The surface covered by this binder is a stretch of mostly nonpolar strand residues, a neighbouring loop with histidine and proline, and charged helical segments on either side. It belongs to a head protein from Archangiaceae, and the sequence shown may be one domain of that protein.

Target: MTIFKRILEAQERLGEAHEDAQSPEEKESFRLAIDALWFIWTNGQTDEFADYRKDAEADAPARVVAAFSTREEAEAWLSANPKPPNSAYVLIADEYHLVMCSRERGIRALAPHPTLELHLEELMRGGLPPAVAAFDTREEAKTWLASQAEPPGEAVIQIGGEHFLAVYYRNINYRALFPFSGVKGP

The starting design is a 65-residue minibinder that lays two helices across this surface.

Starting design: MKTEKQIKIFIKDLKDALTGFQMQVSHFKFKLKGNDKKFKEVVEQLKNRYENFIELLITDYEKED

Folding the sequences together gives this model.
């Protein structure tokens, strides 16, 4: 079933729920959901939404809108953006940060966020997936990752005997390596 | 010292920050269903991040024009 058809079916079900709802508050909630689907549709973003859902179904790490090597680069990018993406995630030196901003007063902040730590902890709790490749150095691993035309969204690898999660952020064409050793244990 | 417009913008900024925190809580309540300990840890971390942001909003509001 295509994403087009799934969105249509969801909108029809929400329309029925809206009609059946007994309170104005419930009706408004269903209308808001319908408006969100229509927003995706009319902005021509149905394929991008399908990609997002594929990553979410695979339990991939949260999508980021940008990645930076240093905090200074991230802050410059945020300061220069006329419409900063409030509530979005970015990577700074491969650490998740939440964008928080006041649009009218120009106040902007980048705050560390635990979503990656949670993801790594859950992978370890379920039994660490077997490594798909092993390398002696980070540079060898990065070269191998860059050579792949269609990398998976995430994979476990070994570097110098330590386990890393390799993540591909398709929306920004960025590859990251996250050590499992950095996660706080039991 | 503060105009009515400046006060309204400041109140809106505080309400938006609170709503942003509530959205994070709502999301992780769903994502971490069945893991109450981890959920509480996440909420505490996010609460601290939003408190720091609110302090930035307050500090900026208290500046002289």
């Amino acid at each position: 079933m295509t994403i087009f058809k799934r969105i249509l079916e969801a909108q029809e079900r929400l329309g029925e729920a809206h009609e059946d709802a007994q309170s104005p508050e419930e009706k408004e909630s269903f209308r808001l959901a319908i408006d969100a689907l229509w927003f995706i549709w009319t902005n021509g973003q149905t394929d991008e939404f399908a990609d997002y859902r594929k990553d979410a179904e695979a339990d991939a790490p949260a999508r980021v809108v940008a990645a930076f090597s240093t905090r200074e680069e991230a802050e410059a990018w945020l300061s220069a953006n006329p419409k900063p993406p409030n509530s979005a995630y970015v990577l700074i030196a491969d650490e998740y940060h939440l964008v928080m901003c006041s649009r009218e007063r120009g106040i902007r902040a980048l705050a560390p966020h635990p979503t990656l730590e949670l993801h790594l902890e859950e992978l370890m709790r379920g039994g660490l997936p077997p490594a798909v490749a092993a390398f002696d150095t980070r540079e060898e691993a990065k070269t191998w990752l860059a050579s792949q035309a269609e990398p998976p969204g995430e994979a476990v690898i070994q570097i110098g005997g330590e386990h890393f999660l390799a993540v591909y952020y398709r929306n920004i064409n960025y590859r990251a390596l996250f050590p499992f050793s950095g996660v706080k244990g039991p | 010292m503060k105009t009515e417009k400046q006060i309204k913008i400041f109140i809106k900024d505080l309400k938006d920050a609170l709503t942003g925190f509530q959205m994070q809580v709502s999301h992780f309540k769903f994502k971490l269903k069945g893991n109450d300990k981890k959920f509480k840890e996440v909420v505490e971390q996010l609460k601290n991040r939003y408190e720091n942001f609110i302090e930035l909003l307050i500090t900026d509001y208290e500046k002289e024009d």

Every structure and binding outcome here is a computed prediction, not a measurement. Substitutions always refer to the binder, and each mutant is made from, and compared with, the best design so far.

What does R49I+I54V do to the starting design?

Prediction: The mutant ranks far lower. In the binder's second helix, R49 rests against the target's A111 and P112 and hydrogen bonds to that proline's backbone, while I54 has no lasting target contact. An isoleucine side chain cannot make that bond, but the mutant cannot be placed reliably, and neither substitution can be blamed alone.

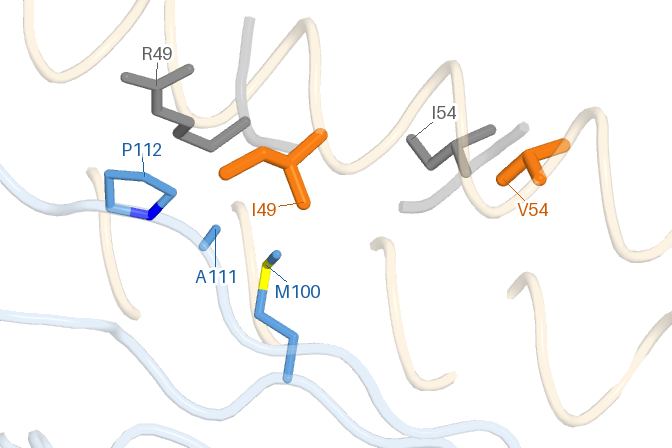
R49I+I54V, laid onto the earlier design's pose near target M100, A111 and P112, with old side chains gray, new ones orange and target residues blue. Dashes in these pictures mark polar contacts in a single prediction; the description keeps to bonds found in a majority of the models.

How does K38R+L46T+F53H+D60P fare?

Prediction: Modelled binding is greatly reduced, with no dependable binding arrangement. The original residues all touch the target: K38 meets its L118 and E121, L46 its H113, F53 its M100, C101 and A109, and D60 its R105 and I107. Polar replacements may suit this packing poorly, and proline may distort the second helix.

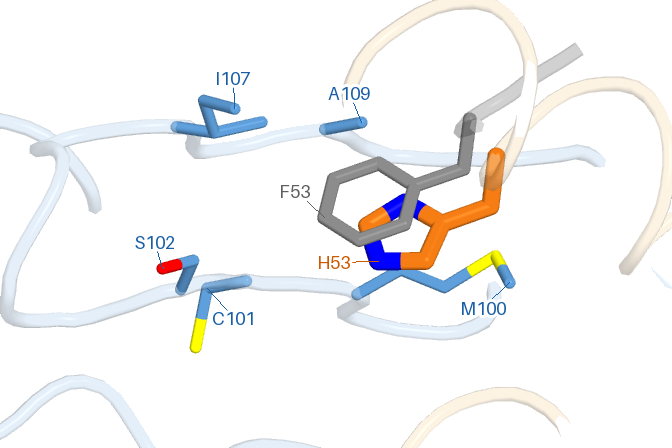
F53H beside target M100, C101, I107 and A109.

What about F28I+K31L+Q45M+L46T, spread over both helices?

Prediction: By the model, this mutant is much less likely to bind. I28 loses the phenylalanine's packing against target H113 and L118, and uncharged L31 loses the salt bridge to target D59. M45 still touches target P114, and T46 hydrogen bonds to target H113 as the binder's Q24 switches from that histidine to target Y89. The first helix's losses plausibly outweigh the gains.

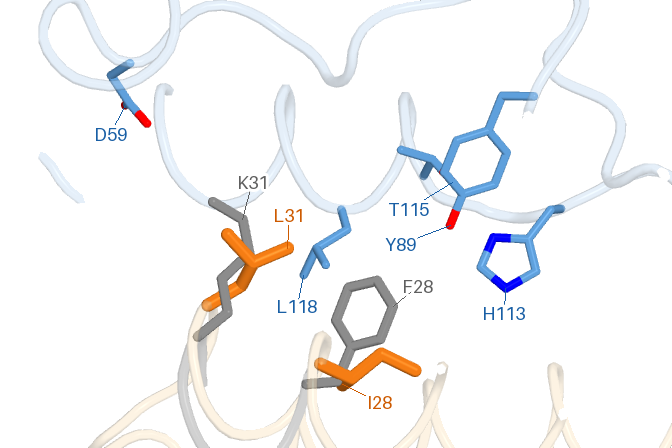
F28I+K31L with target D59, Y89, H113 and L118.

Where does D13E+Q24D+R49L+F53M rank?

Prediction: It falls far below the starting design, and its position on the target is uncertain. Beforehand, D13 hydrogen bonds to target S102 and pairs with target R105, and Q24 hydrogen bonds to target H113. Such bonds depend on side-chain reach, so altered lengths could matter, as could disturbed packing at binder positions 49 and 53.

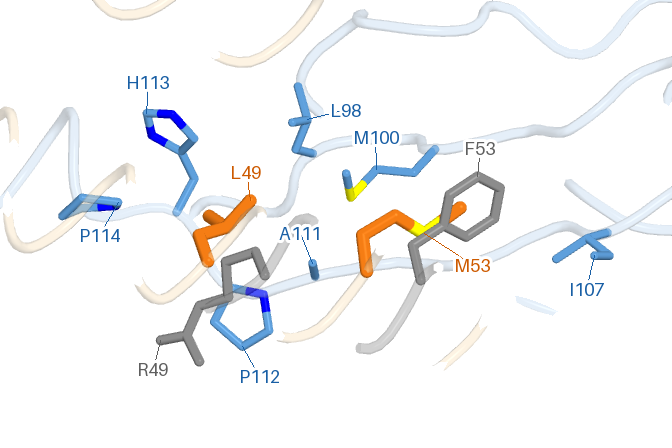
R49L+F53M near target M100, I107, A111 and P112.

What happens with N48Q+R49I+L56I?

Prediction: Computed binding is improved, and this becomes the best design so far. I49 gives up the backbone hydrogen bond to target P112 and settles against target M100 and H113, a reasonable home for a nonpolar side chain. Position 48 still lacks a stable contact, and position 56 still only grazes target I107 and A109. Elsewhere, the binder's L32 and N35 gain contact with target E122. R49I also appeared with I54V, so its company evidently matters.

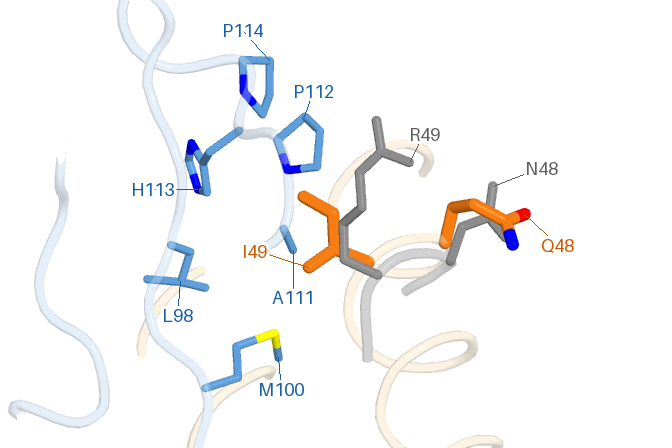
N48Q+R49I near target M100, P112 and H113.

How does the design respond to Q24L+Y50I?

Prediction: It ranks far lower, and no reliable complex emerges. Leucine cannot reproduce the hydrogen bond from Q24 to target H113, and isoleucine lacks the broad ring that Y50 lays against target L98 and M100. Either loss could be responsible.

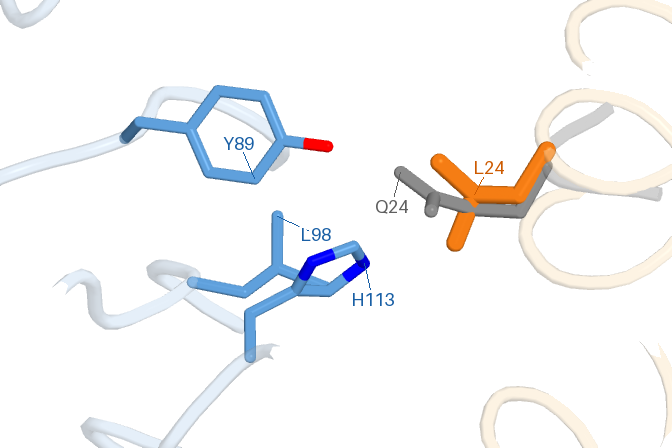
Q24L with target Y89, L98 and H113.

What follows from M1G+I7V+L18I+E64L?

Prediction: The mutant ranks higher, and all four substitutions are carried forward. None of the original residues holds a steady contact, and among the new ones only L64, in the binder's tail, reaches the target, lying against its R105. Arginine has a hydrocarbon stem that leucine can cover. That may explain the gain, although the other changes could act through the binder's own fold.

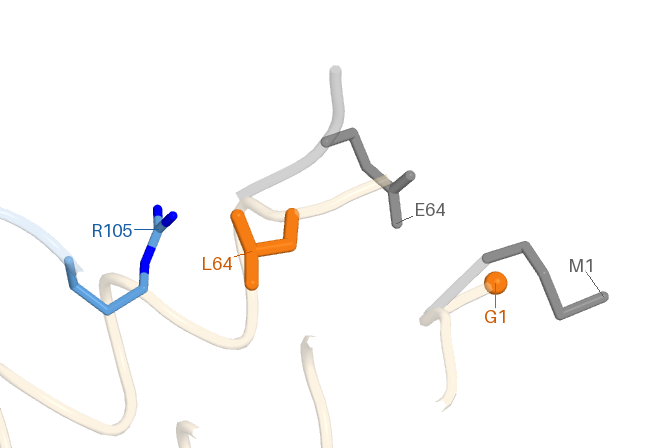
M1G+E64L, shown with target R105.

What is the effect of K15E+E41K+D60E?

Prediction: Expected binding is reduced. E60 keeps its charge and its contact with target I107 but loses the salt bridge to target R105, perhaps because the longer side chain misplaces the carboxylate. K41 gains a salt bridge to target E121 and E15 makes no lasting contact, while the binder's L32 comes away from target L118 and E122. A new charge pair does not guarantee a net gain.

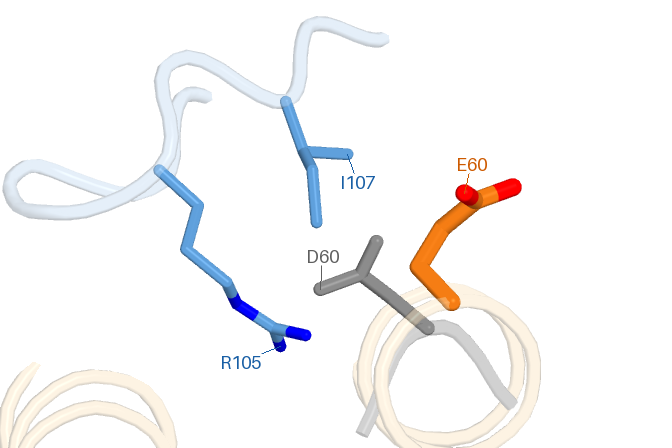
D60E beside target R105 and I107.

How does L32F+L57S+D60Y compare?

Prediction: The model finds it less likely to bind. F32 touches target L118 and E122 as leucine does, and S57 turns glancing contacts into hydrogen bonding with target R105. However, Y60 cannot form the aspartate's salt bridge to that arginine, and the binder's N35, K38 and L64 also lose contacts, which together may tip the balance.

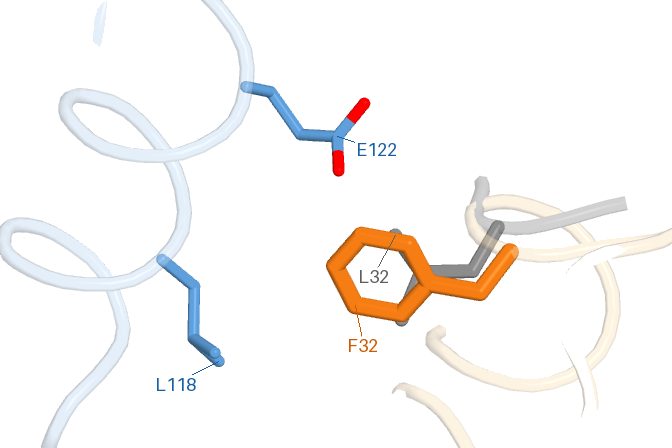
L32F beside target L118 and E122.

What comes of N35A+Y50H+L64G?

Prediction: Modelled binding is sharply reduced. In the loop between the helices, A35 cannot keep the hydrogen bond to target E122. H50, smaller than tyrosine, reaches target M100 but no longer L98, and G64 has no side chain to lay against target R105. Each substitution removes a contact, so the cost may be shared.

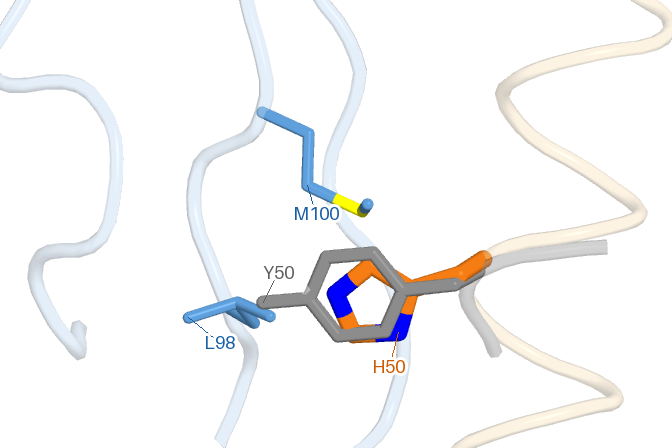
Y50H with target L98 and M100.

And what of I9F+Q45R+F53V+L64F?

Prediction: This mutant ranks much lower and has no trustworthy placement. Before the change, I9 lies against target E104 and R105, L64 against the same arginine, and Q45 against target P114. All three become bulkier, while valine probably covers less of the target's M100, C101 and A109 than F53 does. Crowding and lost packing are both possible causes.

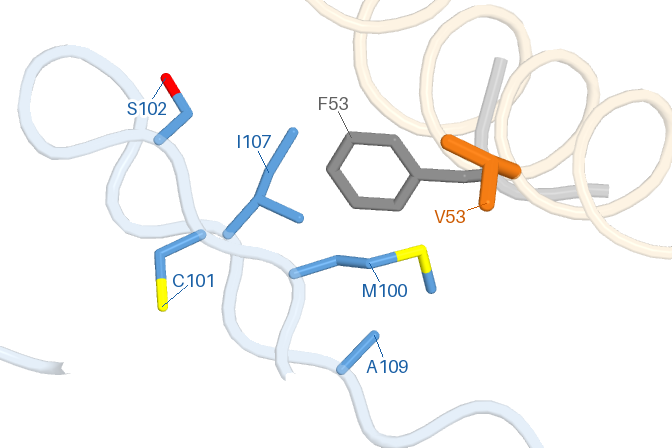
F53V near target M100, C101, I107 and A109.

What does F30K+Y50F bring?

Prediction: It is more likely to bind, by the model, and takes over as the best design so far. F50 keeps the ring against target L98 and M100 while shedding the hydroxyl, which may suit these nonpolar neighbours. Position 30 has no steady target contact before or after, though the nearby binder residue F28 now also touches target T115. The credit cannot be divided between the substitutions.

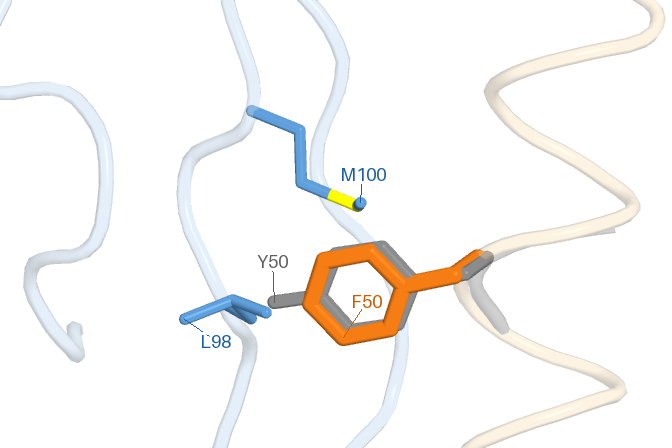
Y50F with target L98 and M100.

Where does K31L+I56F land?

Prediction: It ranks lower. F56 makes fuller contact with target I107 than isoleucine does, but L31 gives up the salt bridge to target D59. Both mutants carrying K31L lose this bridge and fall in rank, suggesting that the lysine is useful, although neither tests it alone.

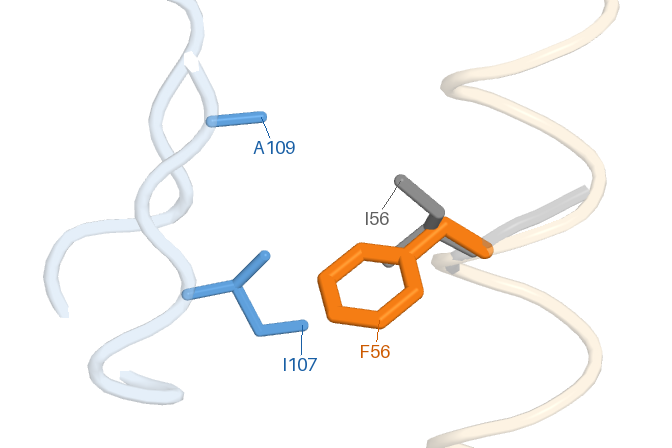
I56F beside target I107 and A109.

What changes with I49V+L64R?

Prediction: Computed binding is greatly reduced. The shorter V49 retains target M100 but loses target H113. R64 touches target R105 and hydrogen bonds to its backbone, yet also brings positive charges together. Thinner packing and repulsion could each contribute.

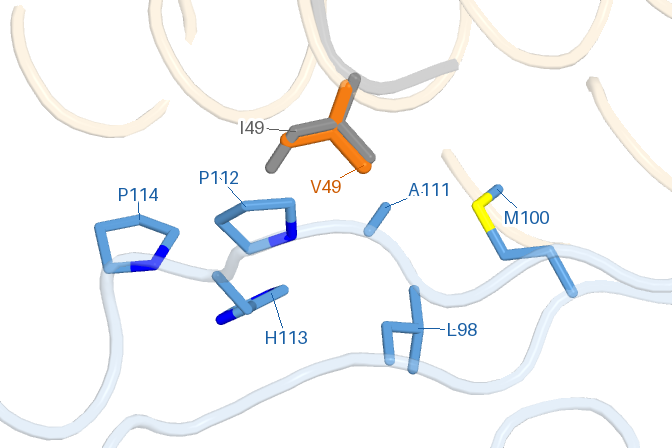
I49V near target M100, P112 and H113.

How does Q45T+F50N+D60W turn out?

Prediction: The model rates it far less likely to bind. T45 maintains contact with target P114, but small, polar N50 loses target L98 and only brushes target M100. W60 lies against target R105 and I107 without the former salt bridge. Losing both the ring at 50 and the charge at 60 is a plausible explanation, and contacts with target E104 and E122 also disappear.

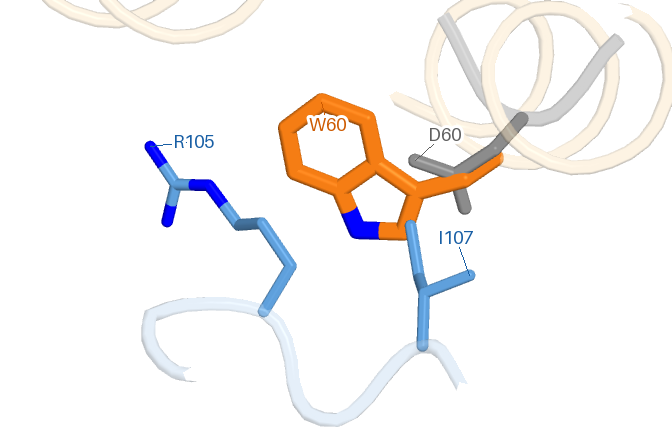
D60W beside target R105 and I107.

What results from E41L+I56M?

Prediction: Expected binding is essentially unchanged, and the substitutions are not kept. L41 reaches target P186, where glutamate has no steady partner, and flexible M56 turns light contact with target I107 and A109 into fuller packing. The contacts do not explain why these additions bring no gain.

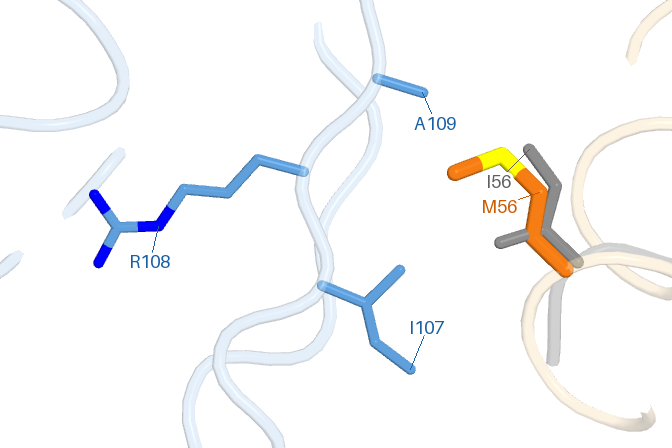
I56M with target I107, R108 and A109.

How does I9Q+F50E+L64M fare?

Prediction: It ranks below the best design so far. Q9 preserves contact with target E104 and R105, and M64 with that same arginine, but E50 no longer engages target L98 and M100. A carboxylate is a poor match for those nonpolar side chains, making F50E the likeliest cause.

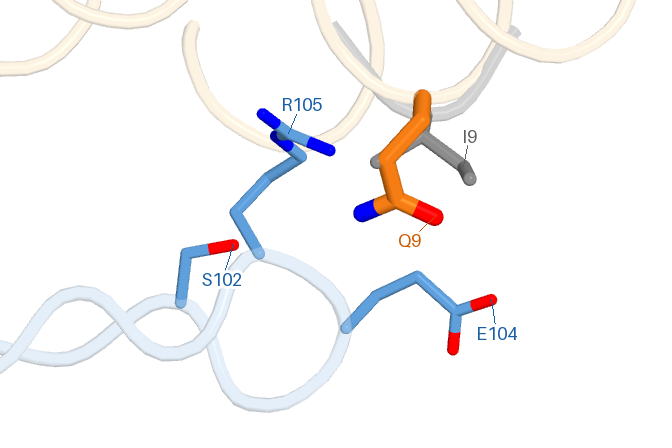
I9Q near target S102, E104 and R105.

The best design overall is the one reached with F30K+Y50F, which also carries N48Q+R49I+L56I and M1G+I7V+L18I+E64L. It ranks far higher than the start, and its interface is predicted with confidence.

Final design: GKTEKQVKIFIKDLKDAITGFQMQVSHFKKKLKGNDKKFKEVVEQLKQIFENFIEILITDYEKLD

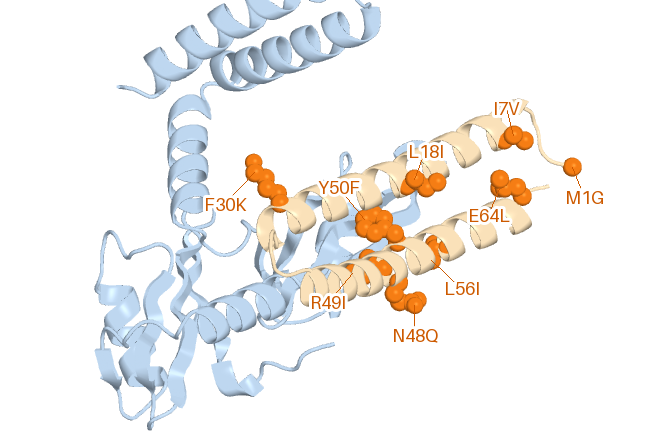
The whole final complex, with the target pale blue, the binder pale orange and side chains that differ from the start as orange spheres.

What, then, does this target want from a binder? The predictions favor a nonpolar centre on the second helix: isoleucine at 49 against target M100 and H113, phenylalanine at 50 against target L98 and M100, and phenylalanine at 53 over target M100, C101, I107 and A109. Alongside, the binder's F28, L32, V42 and L46 extend the nonpolar cover across target H113 and L118, and its Q45 rests on target P114.

Around that centre they favor matched polar partners. The binder's D13 hydrogen bonds to target S102, its Q24 to target Y89 and H113, and its N35 to target E122, while lysines at 31 and 38 pair with target D59 and E121. Target R105 is best served by aspartate at 60, with nonpolar side chains at 9 and 64.

Because the substitutions come in groups, these preferences remain inferences. With that caution, the predictions argue against shrinking the side chains at 28, 49, 50 and 53 from their final forms, making 50 or 53 polar, removing the hydrogen bonding at 24 and 35 or the salt bridges at 31 and 60, and placing a positive charge beside target R105.